A nanobody against the RRM domain of Aspergillus niger eIF3 subunit B

The target is the RNA recognition motif (RRM) domain of eukaryotic translation initiation factor 3 subunit B from Aspergillus niger. The site is the exposed face of its β-sheet and the segments bordering it. All structures and binding outcomes described here come from computation, not experiment.

Target sequence: TFVVIDGLPVVPEESRQKLIKFLLRKLNTVGHTSEDAVFMPLNDKNMSEGFAFVEYETPEQAIAAVKQLHGVPLDKKHTLAVNKLMD

Starting nanobody (VHH): QVQLVESGGGLVQAGGSLRLSCAASGFTIDSPLVAWYRQAPGKEREWVAAILTANGITKYADSVKGRFTISRDNAKNTVYLQMNSLKPEDTAVYYCYVRRGRQYWGQGTQVTVSA

The predicted pose of the binder on its target:
Amino acid sequence: TFVVIDGLPVVPEESRQKLIKFLLRKLNTVGHTSEDAVFMPLNDKNMSEGFAFVEYETPEQAIAAVKQLHGVPLDKKHTLAVNKLMD
Amino acid sequence: QVQLVESGGGLVQAGGSLRLSCAASGFTIDSPLVAWYRQAPGKEREWVAAILTANGITKYADSVKGRFTISRDNAKNTVYLQMNSLKPEDTAVYYCYVRRGRQYWGQGTQVTVSA
């Protein structure tokens, strides 16, 4: 089960891994996931796009992630927007 | 056993439209992440669009936003990429990508946009 996380900083490739690790500290408070479960693609300018998809093992973990992490600050400039719902 | 077959590529003039299809077999596309990537000659493969097939959430690279639309038809086990207002810089081999625990790639379909 995937959730979408918006509100992430736009980072170059060399910073992407650091951002994923930082994000995982927040994500692991509601369920166990790993770097392999994070889809954060790079665009044609080799920059992230300010979002990630994260795969949780169960729907319950995904629901908990939406409920507990939406609106939680990532840093001073960025606040997580976690969504399982349709557009 | 798992196969992804892209279709719908071809030659089109700038400003034109094409619709790519990614038909899946060996598994159902009702829960995975599906994405389109493209690779132009001499360049690295780049992400174009993604859809969460369970709920229809979509994301697009800035270079295609407003021109391309990713969609799904779970009954047909197929994901589409509608490409409008095509430009010569959209010329590339387009690959279907599926993530469902493991990663799967199609073999690609050529899109050529002439001036």
């Amino acid at each position: 089960t995937f959730v979408v996380i918006d509100g992430l900083p736009v980072v170059p490739e060399e910073s992407r891994q650091k951002l994923i690790k930082f994000l995982l500290r927040k994500l692991n408070t509601v369920g166990h996931t790993s770097e392999d479960a994070v889809f954060m693609p790079l665009n044609d300018k080799n920059m992230s796009e300010g979002f990630a998809f994260v795969e949780y093992e169960t729907p319950e973990q995904a629901i908990a992630a939406v409920k507990q992490l939406h609106g939680v600050p990532l840093d001073k400039k960025h606040t997580l927007a976690v969504n399982k719902l349709m557009d | 056993q798992v196969q992804l077959v892209e279709s719908g590529g071809g030659l089109v003039q700038a400003g034109g439209s094409l619709r790519l299809s990614c038909a899946a077999s060996g598994f159902t596309i009702d829960s995975p992440l599906v994405a389109w990537y493209r690779q132009a000659p001499g360049k690295e493969r780049e992400w174009v669009a993604a859809i969460l097939t369970a709920n229809g959430i979509t994301k697009y690279a800035d270079s295609v936003k407003g021109r391309f639309t990713i969609s799904r038809d779970n009954a047909k086990n197929t994901v589409y990429l509608q490409m409008n207002s095509l430009k010569p810089e959209d010329t590339a081999v387009y690959y279907c990508y599926v993530r469902r625990g493991r990663q799967y790639w199609g073999q690609g379909t050529q899109v050529t946009v002439s001036a």

Numbering is sequential along each chain and follows no antibody scheme. The site has an aromatic core, target F2, F39, F51 and F53, with acidic residues around it. At the start, nanobody L33 in CDR1, L52 in CDR2 and Y97 in CDR3 lie against this core, and framework W47 covers target P41, E49 and F51. Each round mutates the parent sequence, meaning the best design so far, and is compared with it.

1. G56H+R99Y leaves predicted binding about the same. In CDR3, Y99 does what the arginine did, resting on target F2 and hydrogen bonding to the backbone of target D36. Position 56 in CDR2 makes no lasting contact as either glycine or histidine. Neither mutation is kept.

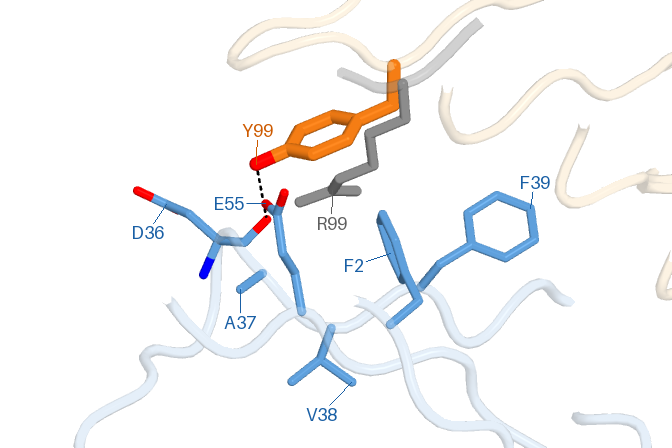
R99Y near target F2, D36 and F39, with the old side chain in gray, the new one in orange and target residues in blue. The close-ups each come from a single predicted structure, whose polar contacts are dashed; only those that persist from model to model count as bonds in the text.

2. With I57Y, predicted binding is stronger. The isoleucine in CDR2 touched target L85, whereas the tyrosine lies on target V4 and F53 in the sheet. A broad ring probably covers this flat, nonpolar surface better than a short, branched side chain. Nanobody W47 also gains a backbone hydrogen bond with target L42. This design becomes the parent sequence.

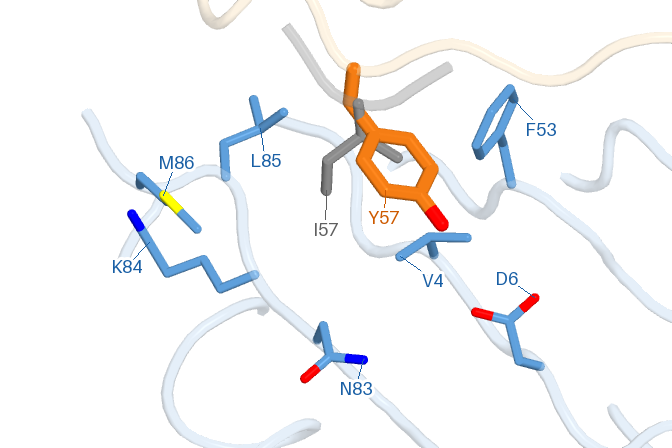
I57Y with target V4, F53 and L85.

3. K59F makes predicted binding much weaker. The CDR2 lysine formed a salt bridge with target D6 while lying against target F51 and F53. The mutant has no reliable docked model, so its contacts cannot be read. Lysine likely suits this spot because it offers both a hydrocarbon stem for the rings and a charge for the aspartate, which phenylalanine cannot do. K59 stays.

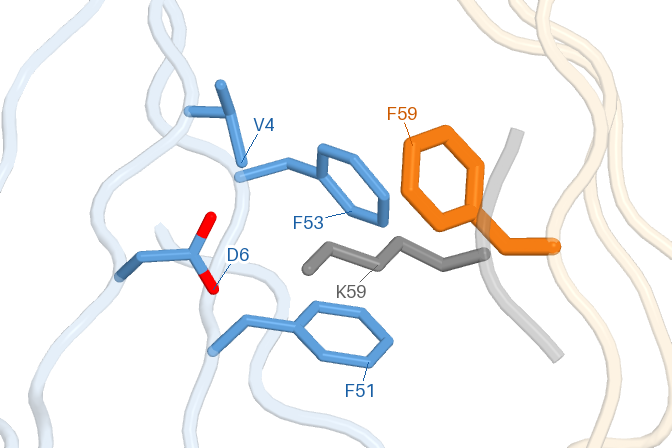
K59F with target D6, F51 and F53.

4. Predicted binding is essentially unchanged by R99L. The arginine's hydrogen bond to the target D36 backbone gives way to leucine contacts with target F2 and A37. Elsewhere, nanobody A35 meets target F39 and nanobody Y57 slips off target V4. The gains and losses seem to cancel, and the parent sequence stands.

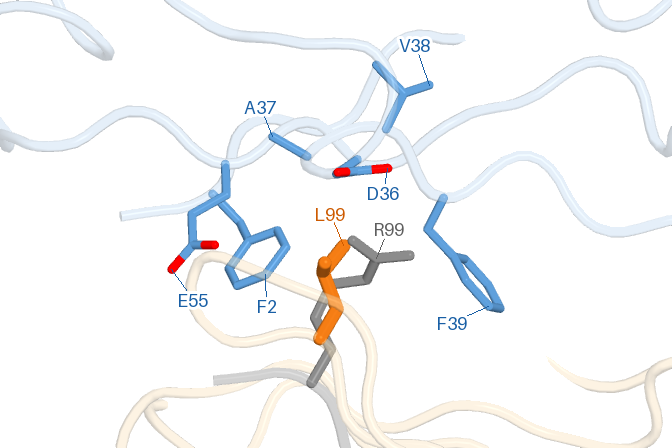
R99L with target F2, D36 and A37.

5. L52V+A54I+Y97P gives weaker predicted binding. In CDR2, the shorter V52 still reaches target F53 and L85 but loses F2, while I54 presses on target D87, which alanine only grazed. In CDR3, P97 gives up the tyrosine's contact with target F39, and R99 loses its hydrogen bond. Poorer coverage of the aromatic core, a nonpolar group against an aspartate and a proline constraining the backbone could each contribute. All three are dropped.

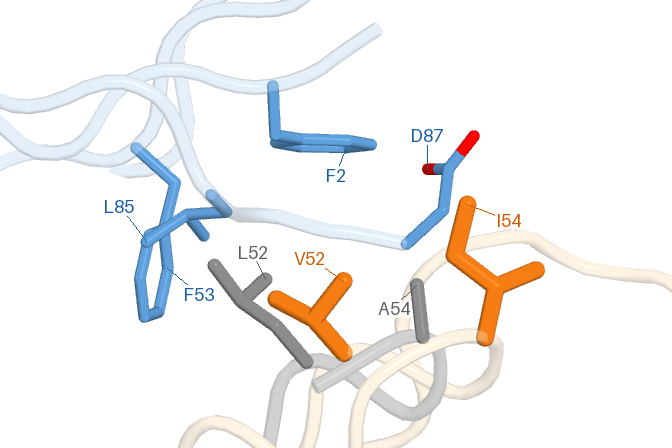
L52V and A54I with target F2, F53, L85 and D87.

6. R100H has no appreciable effect on predicted binding. Neither side chain at this CDR3 position holds a steady contact with the target, which fits the outcome. A hydrogen bond appears between nanobody N55 and the backbone of target M86, without evident benefit. The parent sequence keeps R100.

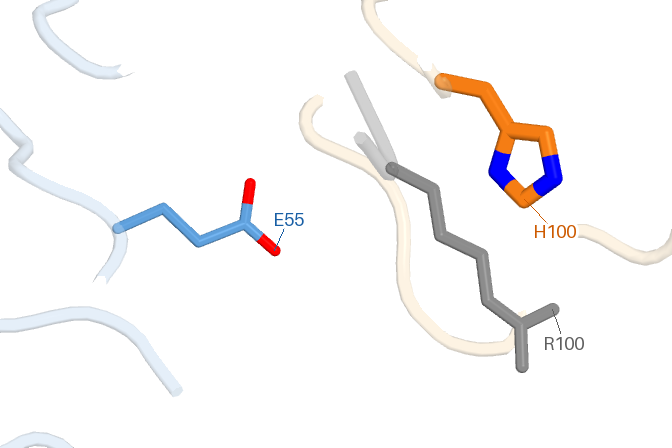
R100H near target E55.

7. For A35L+R100S, predicted binding is much weaker. A35, at the end of CDR1, lightly touched target F39, R100 had no stable partner, and the mutant cannot be placed on the target with confidence. Since position 100 has just tolerated histidine, the likelier cause is leucine crowding the space beside target F39, though the pair does not isolate it. Both are discarded.

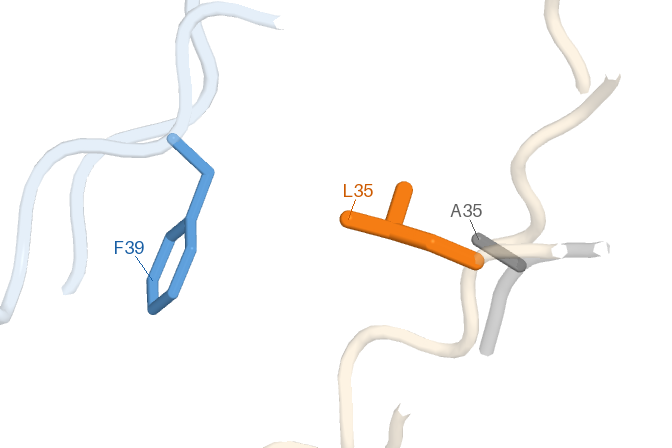
A35L beside target F39.

8. L33I+L52Y+A54G yields stronger predicted binding. I33 keeps the leucine's contacts with target F2, F39 and F53, and G54, like alanine, only brushes target D87. The clearest change is at 52, where tyrosine leaves target F53, stays on F2 and L85, and adds a hydrogen bond to D87. A ring tipped with a hydroxyl plausibly suits this border between nonpolar and acidic surface, but the credit cannot be divided. All three enter the parent sequence.

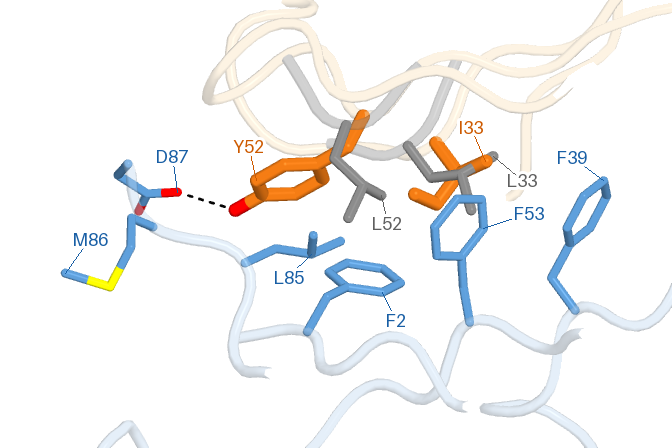
L52Y and L33I with target F2, F39, F53, L85 and D87.

9. R99F makes predicted binding stronger. In place of the arginine's backbone hydrogen bond, the phenylalanine nestles against target F2 and the stretch from D36 through A37 and V38 to F39. Leucine and tyrosine made less extensive contact here and brought no gain, so the advantage seems to lie in this ring's particular fit. Those tests used earlier parent sequences, however, and tyrosine came with G56H. F99 is carried forward.

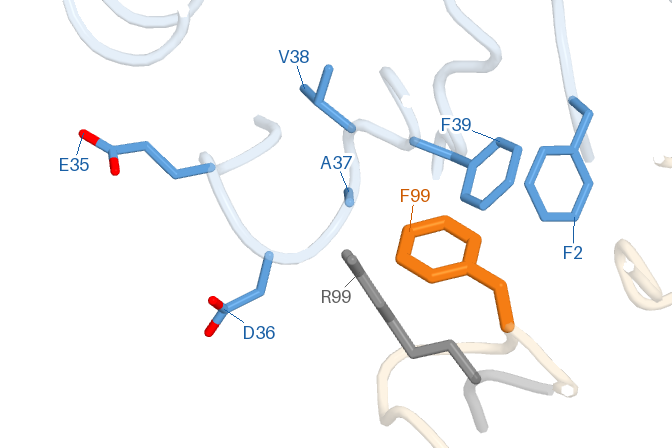
R99F with target F2 and D36 through F39.

10. Predicted binding is stronger again with N55G+Y97Q. The CDR2 asparagine lay against target M86 and D87 and hydrogen bonded to the M86 backbone, while glycine merely skims them. Q97 likewise has little of the tyrosine's contact with target F39, although nanobody A35 now settles against that ring. The contacts do not readily explain the gain; smaller side chains may let the surfaces seat better. Both mutations are kept.

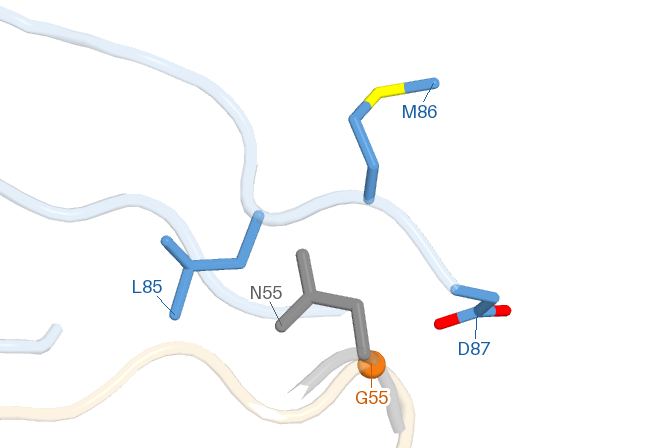
N55G with target L85, M86 and D87.

11. A35I+Y52F leads to much weaker predicted binding. F52 stays on target F2 and L85 but has no hydroxyl to offer target D87. I35 still contacts target F39, yet nanobody A50 loses that ring, and W47 trades its backbone bond with target L42 for a hydrogen bond to target E49. This suggests that extra bulk at 35 shifts the framework, echoing round 7, though the missing hydroxyl may matter too. Neither is retained.

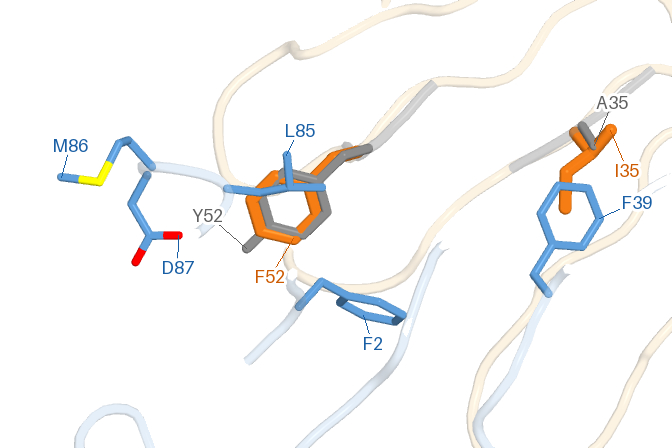
Y52F and A35I with target F2, F39, L85 and D87.

12. With I33L+Y57E, predicted binding is far weaker. Leucine at 33 touches the same target rings as isoleucine, F2, F39 and F53. E57 keeps target L85 but loses the tyrosine's hold on V4 and F53. The glutamate is the more likely cause, since it uncovers nonpolar surface and brings negative charge to an already acidic site. The parent sequence is unchanged.

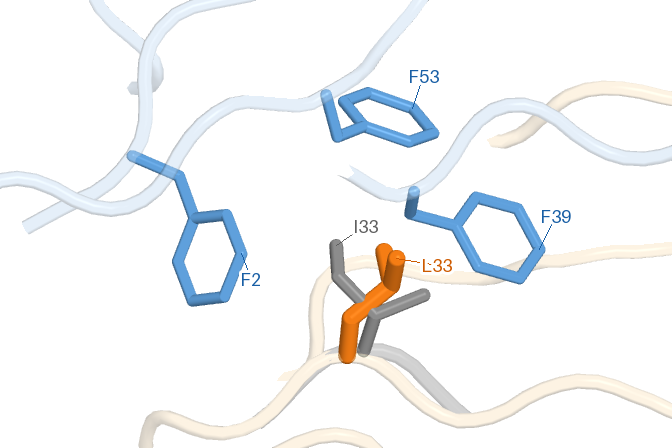
I33L with target F2, F39 and F53.

13. Y52M+F99W also gives much weaker predicted binding. Y52 linked target F2 and L85 to D87, and F99 fitted between target F2 and the D36 to F39 stretch. No dependable complex emerges for the mutant. Methionine cannot replace the hydroxyl and tryptophan may be too large, but either or both could be responsible. Y52 and F99 remain.

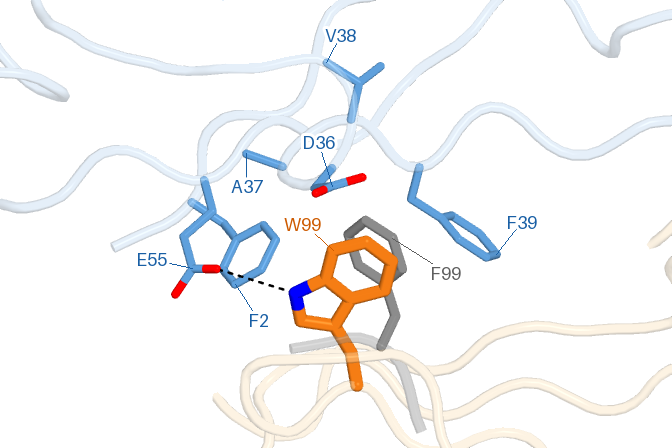
F99W with target F2 and D36 through F39.

14. Under G54A+G55F, predicted binding becomes much weaker. Both glycines lightly touched target M86 and D87. A54 has no steady contact, and F55 spreads over target L85, M86 and D87. Meanwhile nanobody Y52 loses its hydrogen bond to target D87 and bonds to the target F2 backbone instead. The added ring may cost more by disturbing CDR2 than it earns in contact. The glycines stay.

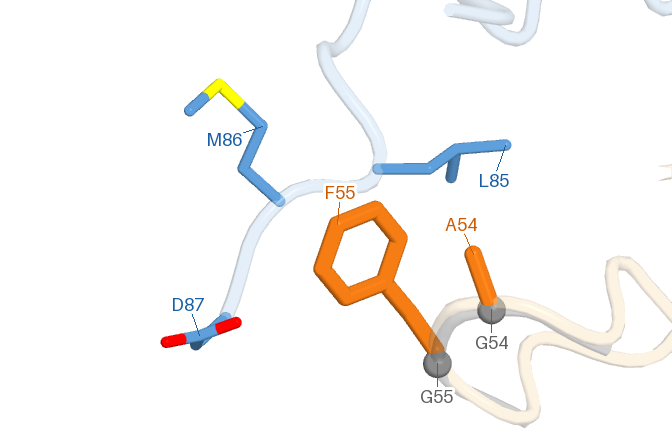
G55F and G54A with target L85, M86 and D87.

15. S31T+G54L+R100N results in weaker predicted binding. T31 in CDR1 and N100 in CDR3 lose faint contacts with target F2 and E55, respectively. L54 pushes against target D87, much as isoleucine did in round 5, and nanobody F99 comes off target F2 as P32 moves onto it. Nonpolar bulk beside the aspartate is again a plausible, though unisolated, cause. None is adopted.

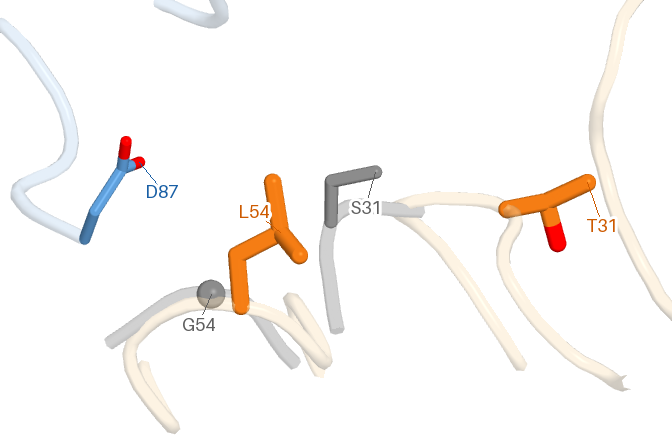
G54L and S31T, with target D87.

16. S31N+G101F produces stronger predicted binding. N31, like serine, only grazes target F2. In CDR3, G101 hardly reached target D36 and E55, but phenylalanine lies against target A37, E55, Y56 and E57, and its backbone hydrogen bonds to E55. Nanobody R100 also forms a salt bridge with that glutamate. This extension along the sheet's edge probably explains the gain, although F101 is not tested alone. Both mutations are kept.

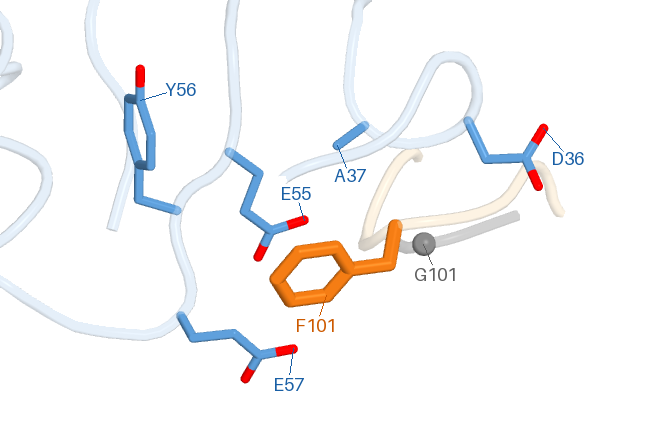
G101F with target A37, E55, Y56 and E57.

The design from round 16 is the best overall, with a confidently modelled interface and much stronger predicted binding than the starting nanobody. It carries S31N+L33I+L52Y+A54G+N55G+I57Y+Y97Q+R99F+G101F.

Final nanobody: QVQLVESGGGLVQAGGSLRLSCAASGFTIDNPIVAWYRQAPGKEREWVAAIYTGGGYTKYADSVKGRFTISRDNAKNTVYLQMNSLKPEDTAVYYCQVFRFRQYWGQGTQVTVSA

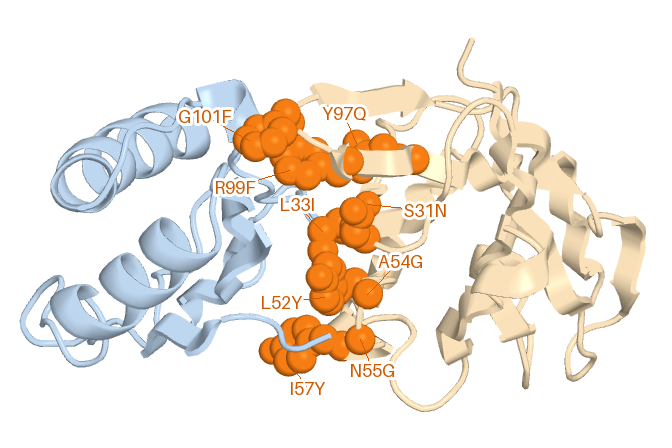
The final complex, with the target in pale blue, the nanobody in pale orange and side chains that differ from the start as orange spheres.

For this target, the predictions favor a binder that covers the aromatic core with well-fitted nonpolar side chains and meets the acidic rim with polar partners. Single mutations give the clearest support to nanobody Y57 over target V4 and F53, F99 between target F2 and D36 to F39, and K59 paired with target D6. Combined mutations point to Y52, whose hydroxyl reaches target D87, and F101 along target E55 to E57. An aliphatic residue at 33 and framework W47 complete the modelled core.

The predictions also favor leaving room, with alanine at 35, glycine at 54 and 55, and glutamine in place of tyrosine at 97. The changes to avoid are replacing K59 with phenylalanine and, on the less direct evidence of combined mutations, adding bulk at 35, 54 or 55, putting an acid at 57, removing the hydroxyl at 52, or placing proline at 97 or tryptophan at 99.